Designing a minibinder against oligoribonuclease

The target was oligoribonuclease, an enzyme that breaks very short RNAs into single nucleotides. Its sequence, which may be one domain of the protein, was: MSDTAPVSVPPVLPKSDLNFVWLDCEMTGLDPEKDRLLEIAVVVTGPELEPRVEGPVFAIHQSDALLDGMDAWNKGTHGRSGLIEKVRASTVTEAEAEQAILEFLARYVRKGVAPMCGNSIGQDRRFLVRYMPKLEAFFHYRNVDVSTLKELSRRWKPEVYASFKKAQKHTALADVHESIEELAHYRKHLLVP

The binding site spanned helices, loops and a strand, mixing many positively charged side chains with a few nonpolar and aromatic ones. The starting binder, with 91 residues and three helices, was: MTAKEIFDEFIPELKENAMESIKEVAKKLKKTGKLDLAAFMEVRYGQMEILDGKMNAKGVDYLDASEEERDEIQNELKAALLELVEEVAAQ

Structure prediction before any mutation:
Amino acid sequence: MSDTAPVSVPPVLPKSDLNFVWLDCEMTGLDPEKDRLLEIAVVVTGPELEPRVEGPVFAIHQSDALLDGMDAWNKGTHGRSGLIEKVRASTVTEAEAEQAILEFLARYVRKGVAPMCGNSIGQDRRFLVRYMPKLEAFFHYRNVDVSTLKELSRRWKPEVYASFKKAQKHTALADVHESIEELAHYRKHLLVP
Amino acid sequence: MTAKEIFDEFIPELKENAMESIKEVAKKLKKTGKLDLAAFMEVRYGQMEILDGKMNAKGVDYLDASEEERDEIQNELKAALLELVEEVAAQ
């Protein structure tokens, strides 16, 4: 049959300054001066939070010494998710993951215009400024931090806050999708009548 | 006026505004020999918020500037603030 890649079919998500870029990182701990990235995932959405286009997901190689030096919570969390084994087996560096993510994002947003979206996203940005500075610089300096709305909901509409159920997965991609769902929840129940 | 022209006009004010925060970054740099990148980033982005307000007051939207102009502003701000950190740390 014909190879009818339709000439006139628009892309699932056209490139736009109004697209949201969603990001989550998993790290060895909370201190960007001594801790390192373990996993990163990105998703691009349109301004209405759909459609969603998943970017590449990388487990980033780190030394056995760094992994063995994590505290008990991080060892347990990343062990249960299987992330520690993926990181040990990975050959992907921080710079290689950064470059691949930048190539993906350039298809959907201009450099310097999209805010960084996620949950407590300022923490992720602290790690990116140190370990993926080109990726950090790709974003606008502003954030869309879903945790801001979480805190407002907790205070102003606690029933809305209580009705969002977390999956508690702790993988970067799952956490990105959860952040998108959480924003959608607050858009529907907190921000409009 | 361009976003770069507005930035050039306000860089001395941005540096002066940053001085209290820069003192803390410089103090840590002097004590440890290491730049606190998180604190420095907070200073940079705070100064961009001030600059954004100055641009908006003149009818200029930072996002309408070219990618090259935005990069130049960010890099020059970073350089100016880092120079200030180093000057204060040397005192």

Binder helix 2 ran past the target's helical residues R125, R126, V129, R130 and E136 to its loop residue Y141 and strand residue R142. The binder's following loop and helix 3 met the target loop from R110 to V113. All structures and outcomes here were computed rather than measured. Each trial changed the running best, initially the starting design, and only improvements were carried forward.

1. L37→R with E67→L was predicted to destabilize the complex severely. Binder L37, in helix 2, had packed against target R130, and binder E67, in helix 3, against target K111. The variant could not be placed reliably. Adding a positive charge and removing a negative one probably suited this basic surface poorly, though their effects could not be separated.

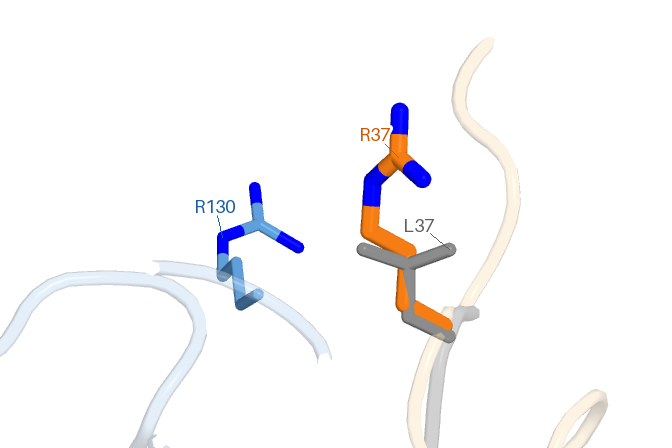
L37→R near target R130, overlaid on the earlier pose; close-ups show old side chains in gray, new ones in orange and target residues in blue. Here and below, any dashes link polar atoms that lie close in one sampled model; the text goes by what most predictions agree on, which may be fewer bonds.

2. Y62→M and D71→Y together were expected to hurt greatly. The binder's loop residue Y62 had rested on target Y141, while D71 in helix 3 formed a salt bridge with target K111. No dependable pose emerged, which could reflect the loss of the ring at 62, the charge at 71, or both.

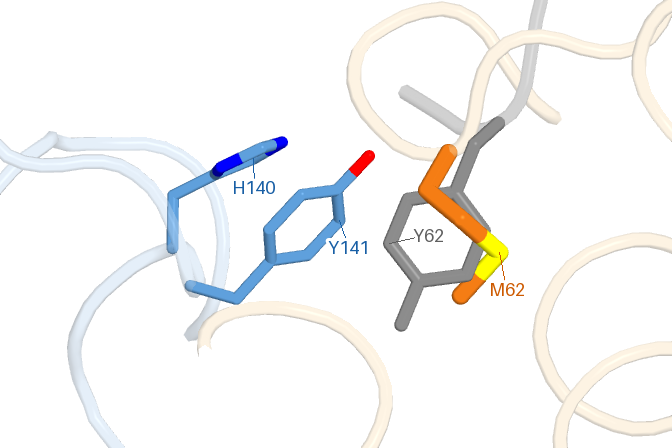
Y62→M, overlaid on the earlier pose, beside target H140 and Y141.

3. R44→K alone was predicted to be highly damaging. Binder R44, in helix 2, had only grazed target E136, and lysine kept its positive charge. That slight contact did not explain why the binder's placement became uncertain.

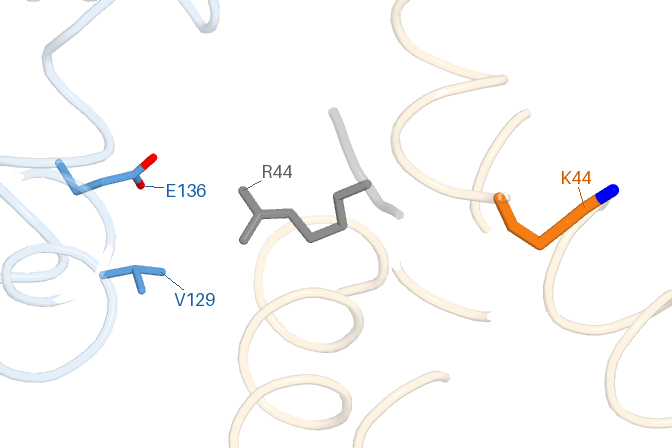
R44→K on the earlier pose, with target V129 and E136.

4. Pairing M48→L with L63→P was predicted to diminish binding sharply. Binder M48, in helix 2, had lain against target Y141, and the binder's loop residue L63 against target V113 and H140. No reliable pose remained. Branched leucine may have fitted less well than flexible methionine, or proline may have constrained the loop.

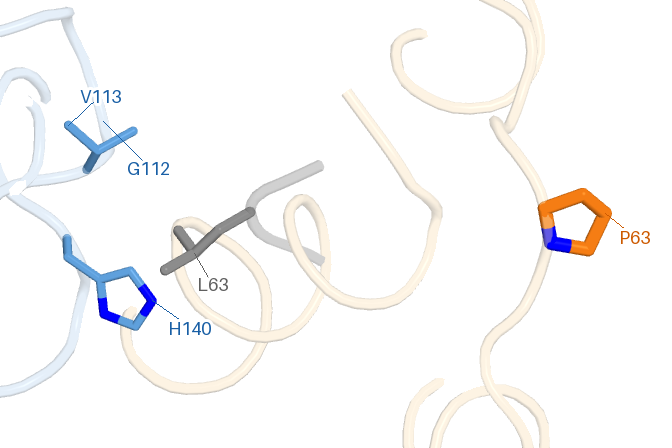
L63→P on the earlier pose, near target G112, V113 and H140.

5. R44→K with Y62→W was predicted to stabilize the complex, and both entered the running best. Binder K44 made no steady contact, while W62 packed on target Y141 as tyrosine had. Binder E49 gained packing on target R142, although binder Y45 lost its packing on target R125, and binder L63 on target H140. Only W62 distinguished this variant from trial 3, so tryptophan made the difference in that background, perhaps through its broader ring.

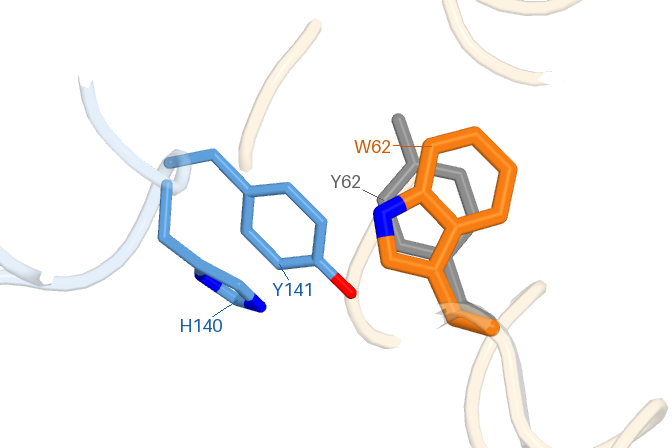
Y62→W beside target H140 and Y141.

6. M55→L was predicted to be tolerated, with essentially no change, and was not kept. Neither side chain at this helix 2 position touched the target steadily. A salt bridge appeared between binder K28 and target E33, without evident benefit.

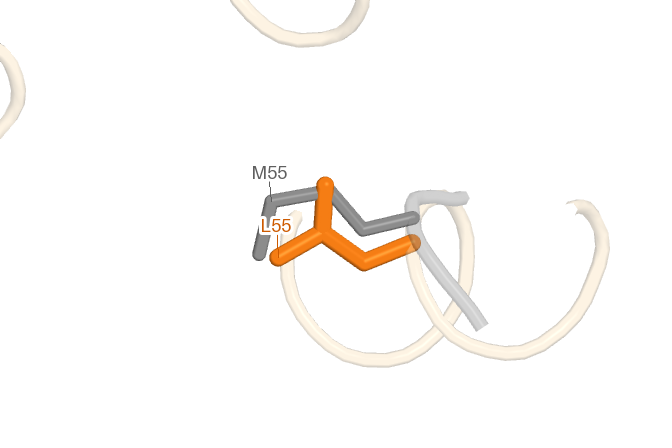
M55→L, with no target residue close enough to draw.

7. L35→G was expected to hurt badly. This binder loop residue had only brushed target E33 and R130, yet the variant had no trustworthy pose. Glycine removes a nonpolar side chain and frees the backbone, so it may have loosened the binder's own structure just before helix 2.

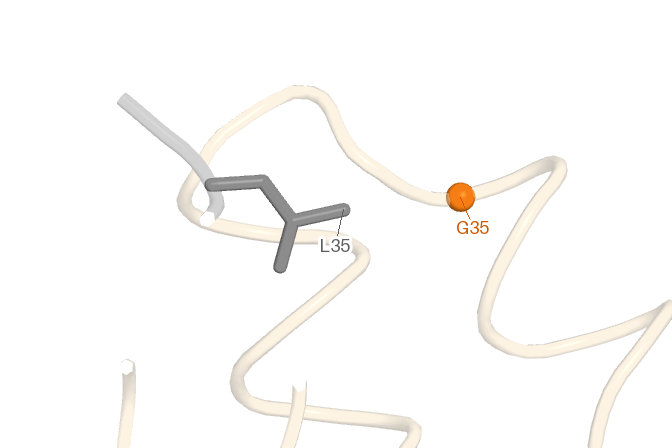
L35→G on the earlier pose, with no target residue within drawing range.

8. The combination of M48→H and E67→Y was predicted to be very damaging. Binder M48 had made packing and a backbone hydrogen bond with target Y141, while binder E67 lay against target K111. With the new placement unresolved, plausible causes were a polar ring replacing a pliable nonpolar chain and the loss of an acid beside lysine.

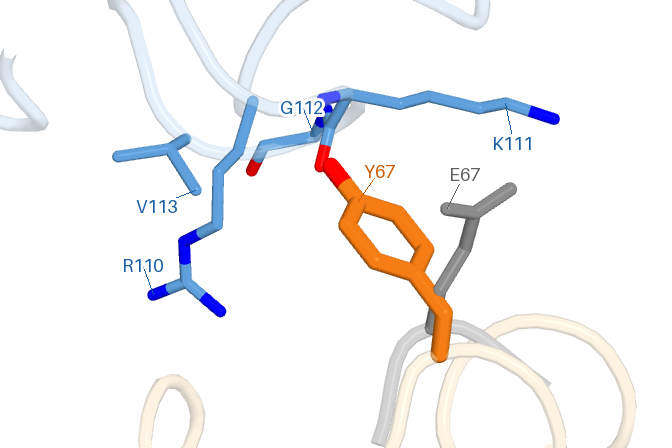
E67→Y on the earlier pose, along target R110, K111, G112 and V113.

9. L37→H plus L63→D was predicted to diminish binding greatly. Binder L37 and L63 had packed on target V129 and V113, respectively. H37 instead packed on and hydrogen-bonded to target R130, and D63 hydrogen-bonded to target H140. These bonds apparently could not replace the nonpolar contacts, perhaps because polar groups must give up water to form them.

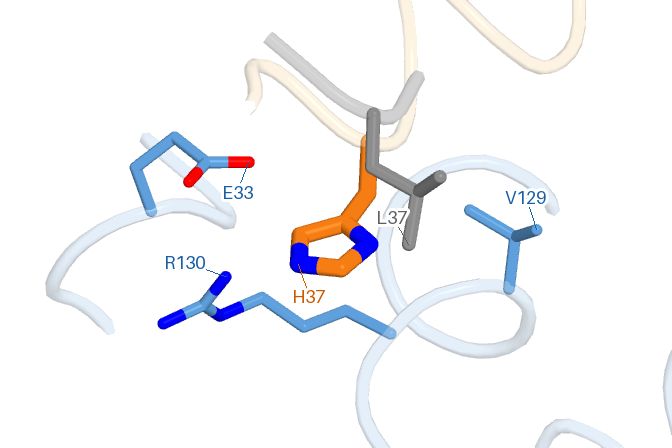
L37→H among target E33, V129 and R130.

10. L37→V with D52→R was predicted to destabilize the complex strongly. Binder L37 had touched target V129, and D52, also in helix 2, had formed a salt bridge with target R142. The variant lacked a credible pose. Turning that charge pair into two neighboring arginines was a likely cause, although the change was not tested alone.

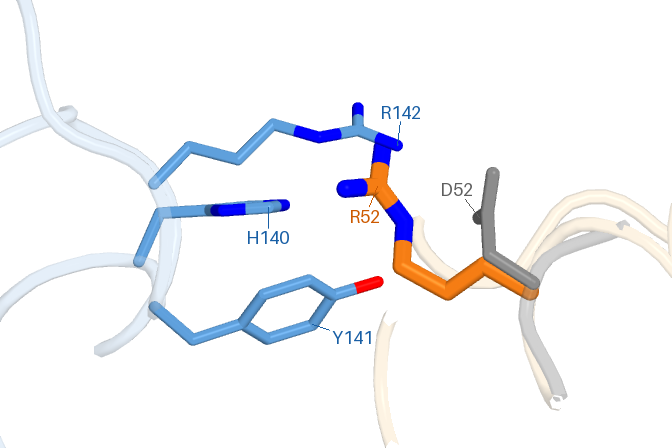
D52→R on the earlier pose, near target H140, Y141 and R142.

11. L37→K and M41→Y were expected to hurt. Both original helix 2 residues had packed on target V129. Binder Y41 kept that contact and reached target E136, but K37 only skimmed target E33, V129 and R130. Poorer packing at 37, with a positive charge near R130, may have outweighed the added contact.

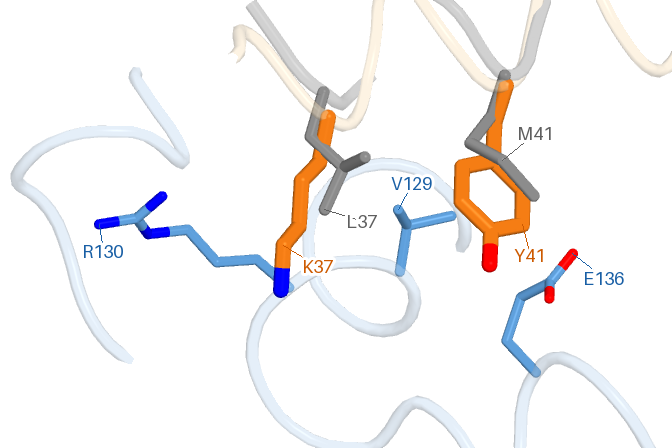
M41→Y and L37→K with target V129, R130 and E136.

12. On its own, D71→Q was predicted to diminish binding steeply. Binder D71 had formed a salt bridge with target K111, which glutamine scarcely touched. A new bridge between binder K34 and target E33 did not compensate. Since glutamine is polar but neutral, this suggested that the negative charge at 71 mattered.

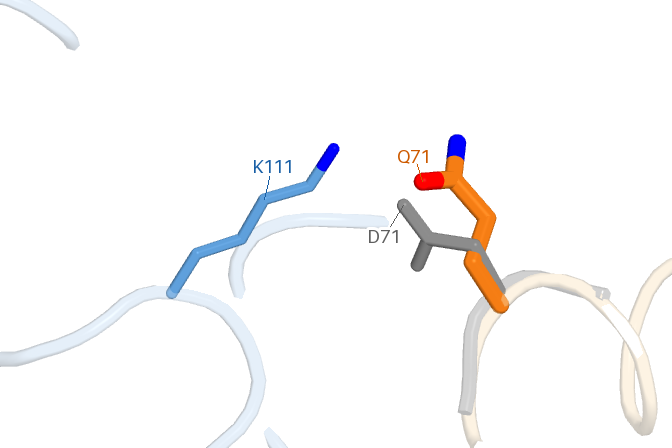
D71→Q beside target K111.

13. Y45→R with E67→S was predicted to be severely damaging. Binder Y45, in helix 2, had hydrogen-bonded to target E136 and packed against both E136 and Y141, while binder E67 met target K111. No convincing pose was found. Arginine could in principle pair with E136, but it lacks tyrosine's ring, and serine may have been too short to reach K111.

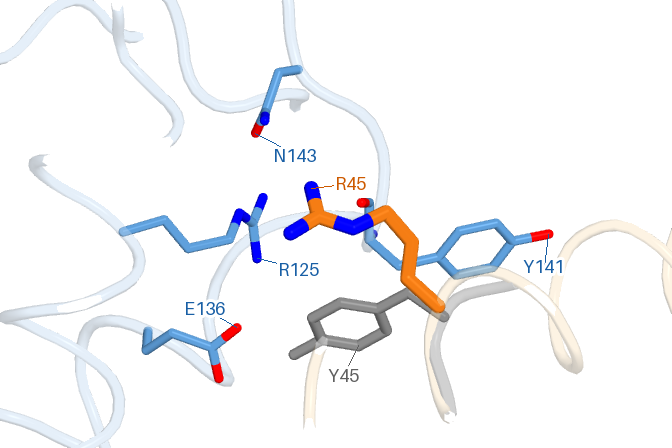
Y45→R on the earlier pose, among target R125, E136, Y141 and N143.

14. M41→F and L63→A were predicted to be tolerated without clear gain, so the running best stood. Binder F41 kept methionine's contact with target V129 and added E136. Binder A63 still touched target V113 and gained a backbone hydrogen bond with target R110. Both positions seemed to accept other nonpolar side chains, at least together.

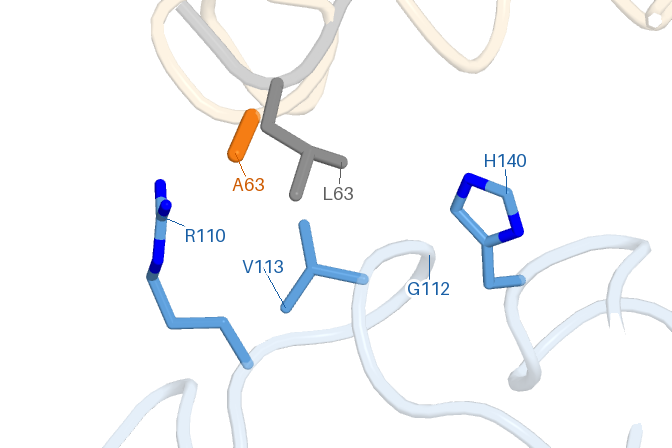
L63→A near target R110, G112, V113 and H140.

15. F40→L was predicted to boost binding and joined the running best. Neither residue at this helix 2 position contacted the target steadily. Elsewhere, binder K28 gained a salt bridge with target E33 and binder Y45 regained packing on target R125, while binder E49 lost packing on target R142. The benefit was presumably indirect, perhaps from altered packing within the binder.

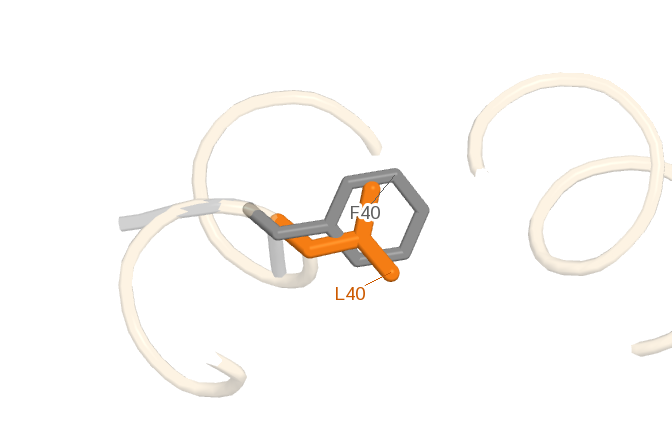
F40→L, with no target residue near enough to show.

16. The single change Y45→K was expected to hurt severely. Binder Y45 had packed on target R125 and Y141 and hydrogen-bonded to target E136, and without it the binder had no reliable placement. Together with trial 13, this suggested that a flexible, positive side chain could not stand in for a ring bearing a hydroxyl, especially beside R125.

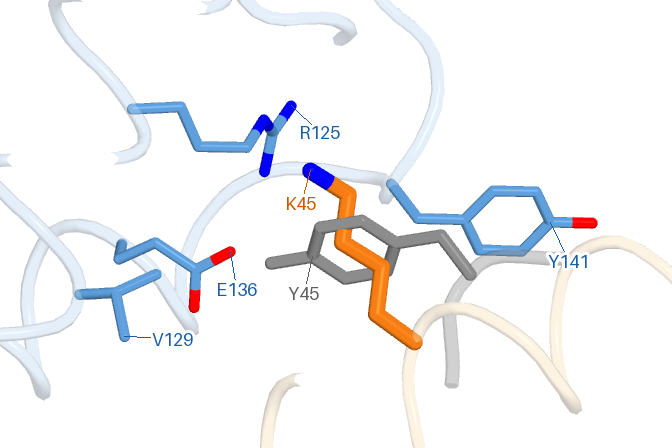
Y45→K on the earlier pose, with target R125, V129, E136 and Y141.

17. A38→I with E67→G was predicted to destabilize the complex greatly. In helix 2, binder A38 had packed only on target R126, whereas I38 also reached target P32, V129 and R130. However, binder G67 lost target K111, and binder L37 and W62 lost their packing on target V129 and Y141, respectively. The bulkier isoleucine may have shifted the binder, or glycine may have weakened helix 3.

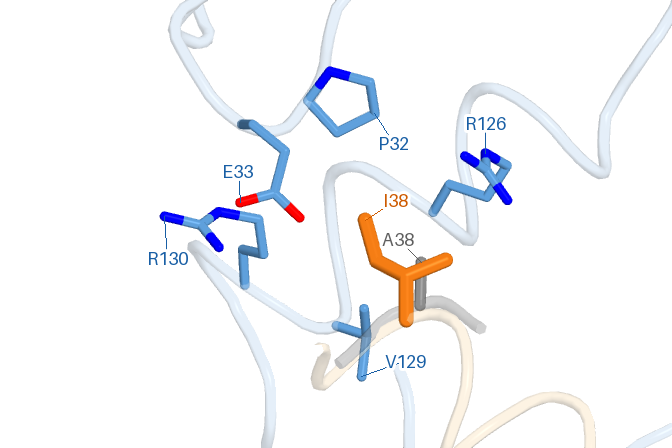
A38→I among target P32, E33, R126, V129 and R130.

18. L37→V with Q74→M was predicted to be advantageous, and both were kept. Binder V37 preserved the contact with target V129. In helix 3, M74 packed on target Y141, which glutamine had hardly reached. Binder M41 gained packing on target R125 and E136, and binder E42 on target R126, while binder Y45 lost it on R125. Fuller nonpolar coverage of Y141 was a plausible reason, but neither change was isolated.

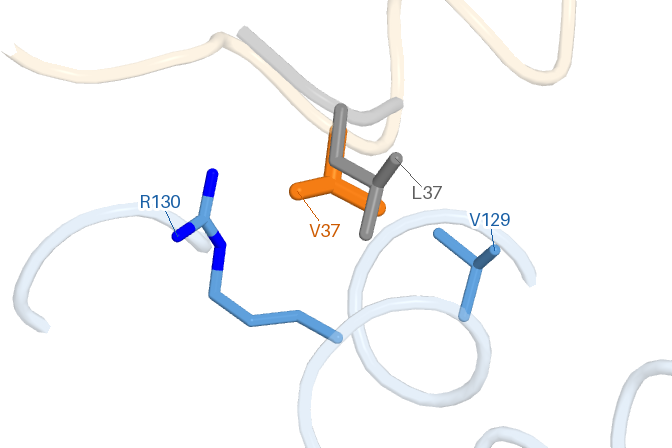
L37→V beside target V129 and R130.

The overall best design came from trial 18 and carried L37→V, F40→L, R44→K, Y62→W and Q74→M. Together these were predicted to stabilize the complex greatly relative to the start, with a confidently modelled interface. Its sequence was: MTAKEIFDEFIPELKENAMESIKEVAKKLKKTGKLDVAALMEVKYGQMEILDGKMNAKGVDWLDASEEERDEIMNELKAALLELVEEVAAQ

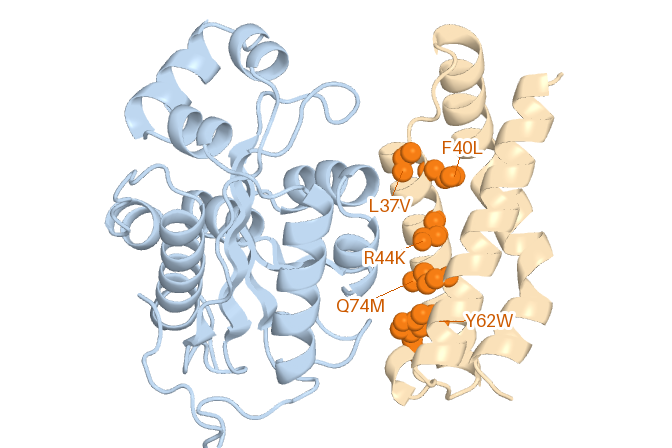
The whole final complex, with the target in pale blue, the binder in pale orange and side chains that differ from the start as orange spheres.

The predictions favored a binder that surrounded target Y141 with aromatic and flexible nonpolar side chains, here Y45, M48, W62 and M74. Binder Y45 also hydrogen-bonded to target E136. On either side of this cluster, they favored nonpolar residues at binder positions 37 and 41 against target V129, and at 63 against target V113, with some latitude in size. Away from direct contact, leucine was preferred to phenylalanine at binder position 40.

They also favored acids facing the target's basic residues. In the final model, binder D71 paired with target K111, binder E49 and D52 with target R142, and binder E42 with target R126. Only D71 was tested by itself. Binder E67 also lay against K111, and every variant replacing it fared far worse, though always with a second change.

The clearest changes to avoid, according to the predictions, were glutamine at binder position 71, lysine at 45, glycine at 35, and lysine at 44 without W62. Paired changes also cautioned, less firmly, against positive or polar residues at 37, arginine at 52, replacing M48, proline or aspartate at 63, and added bulk at 38.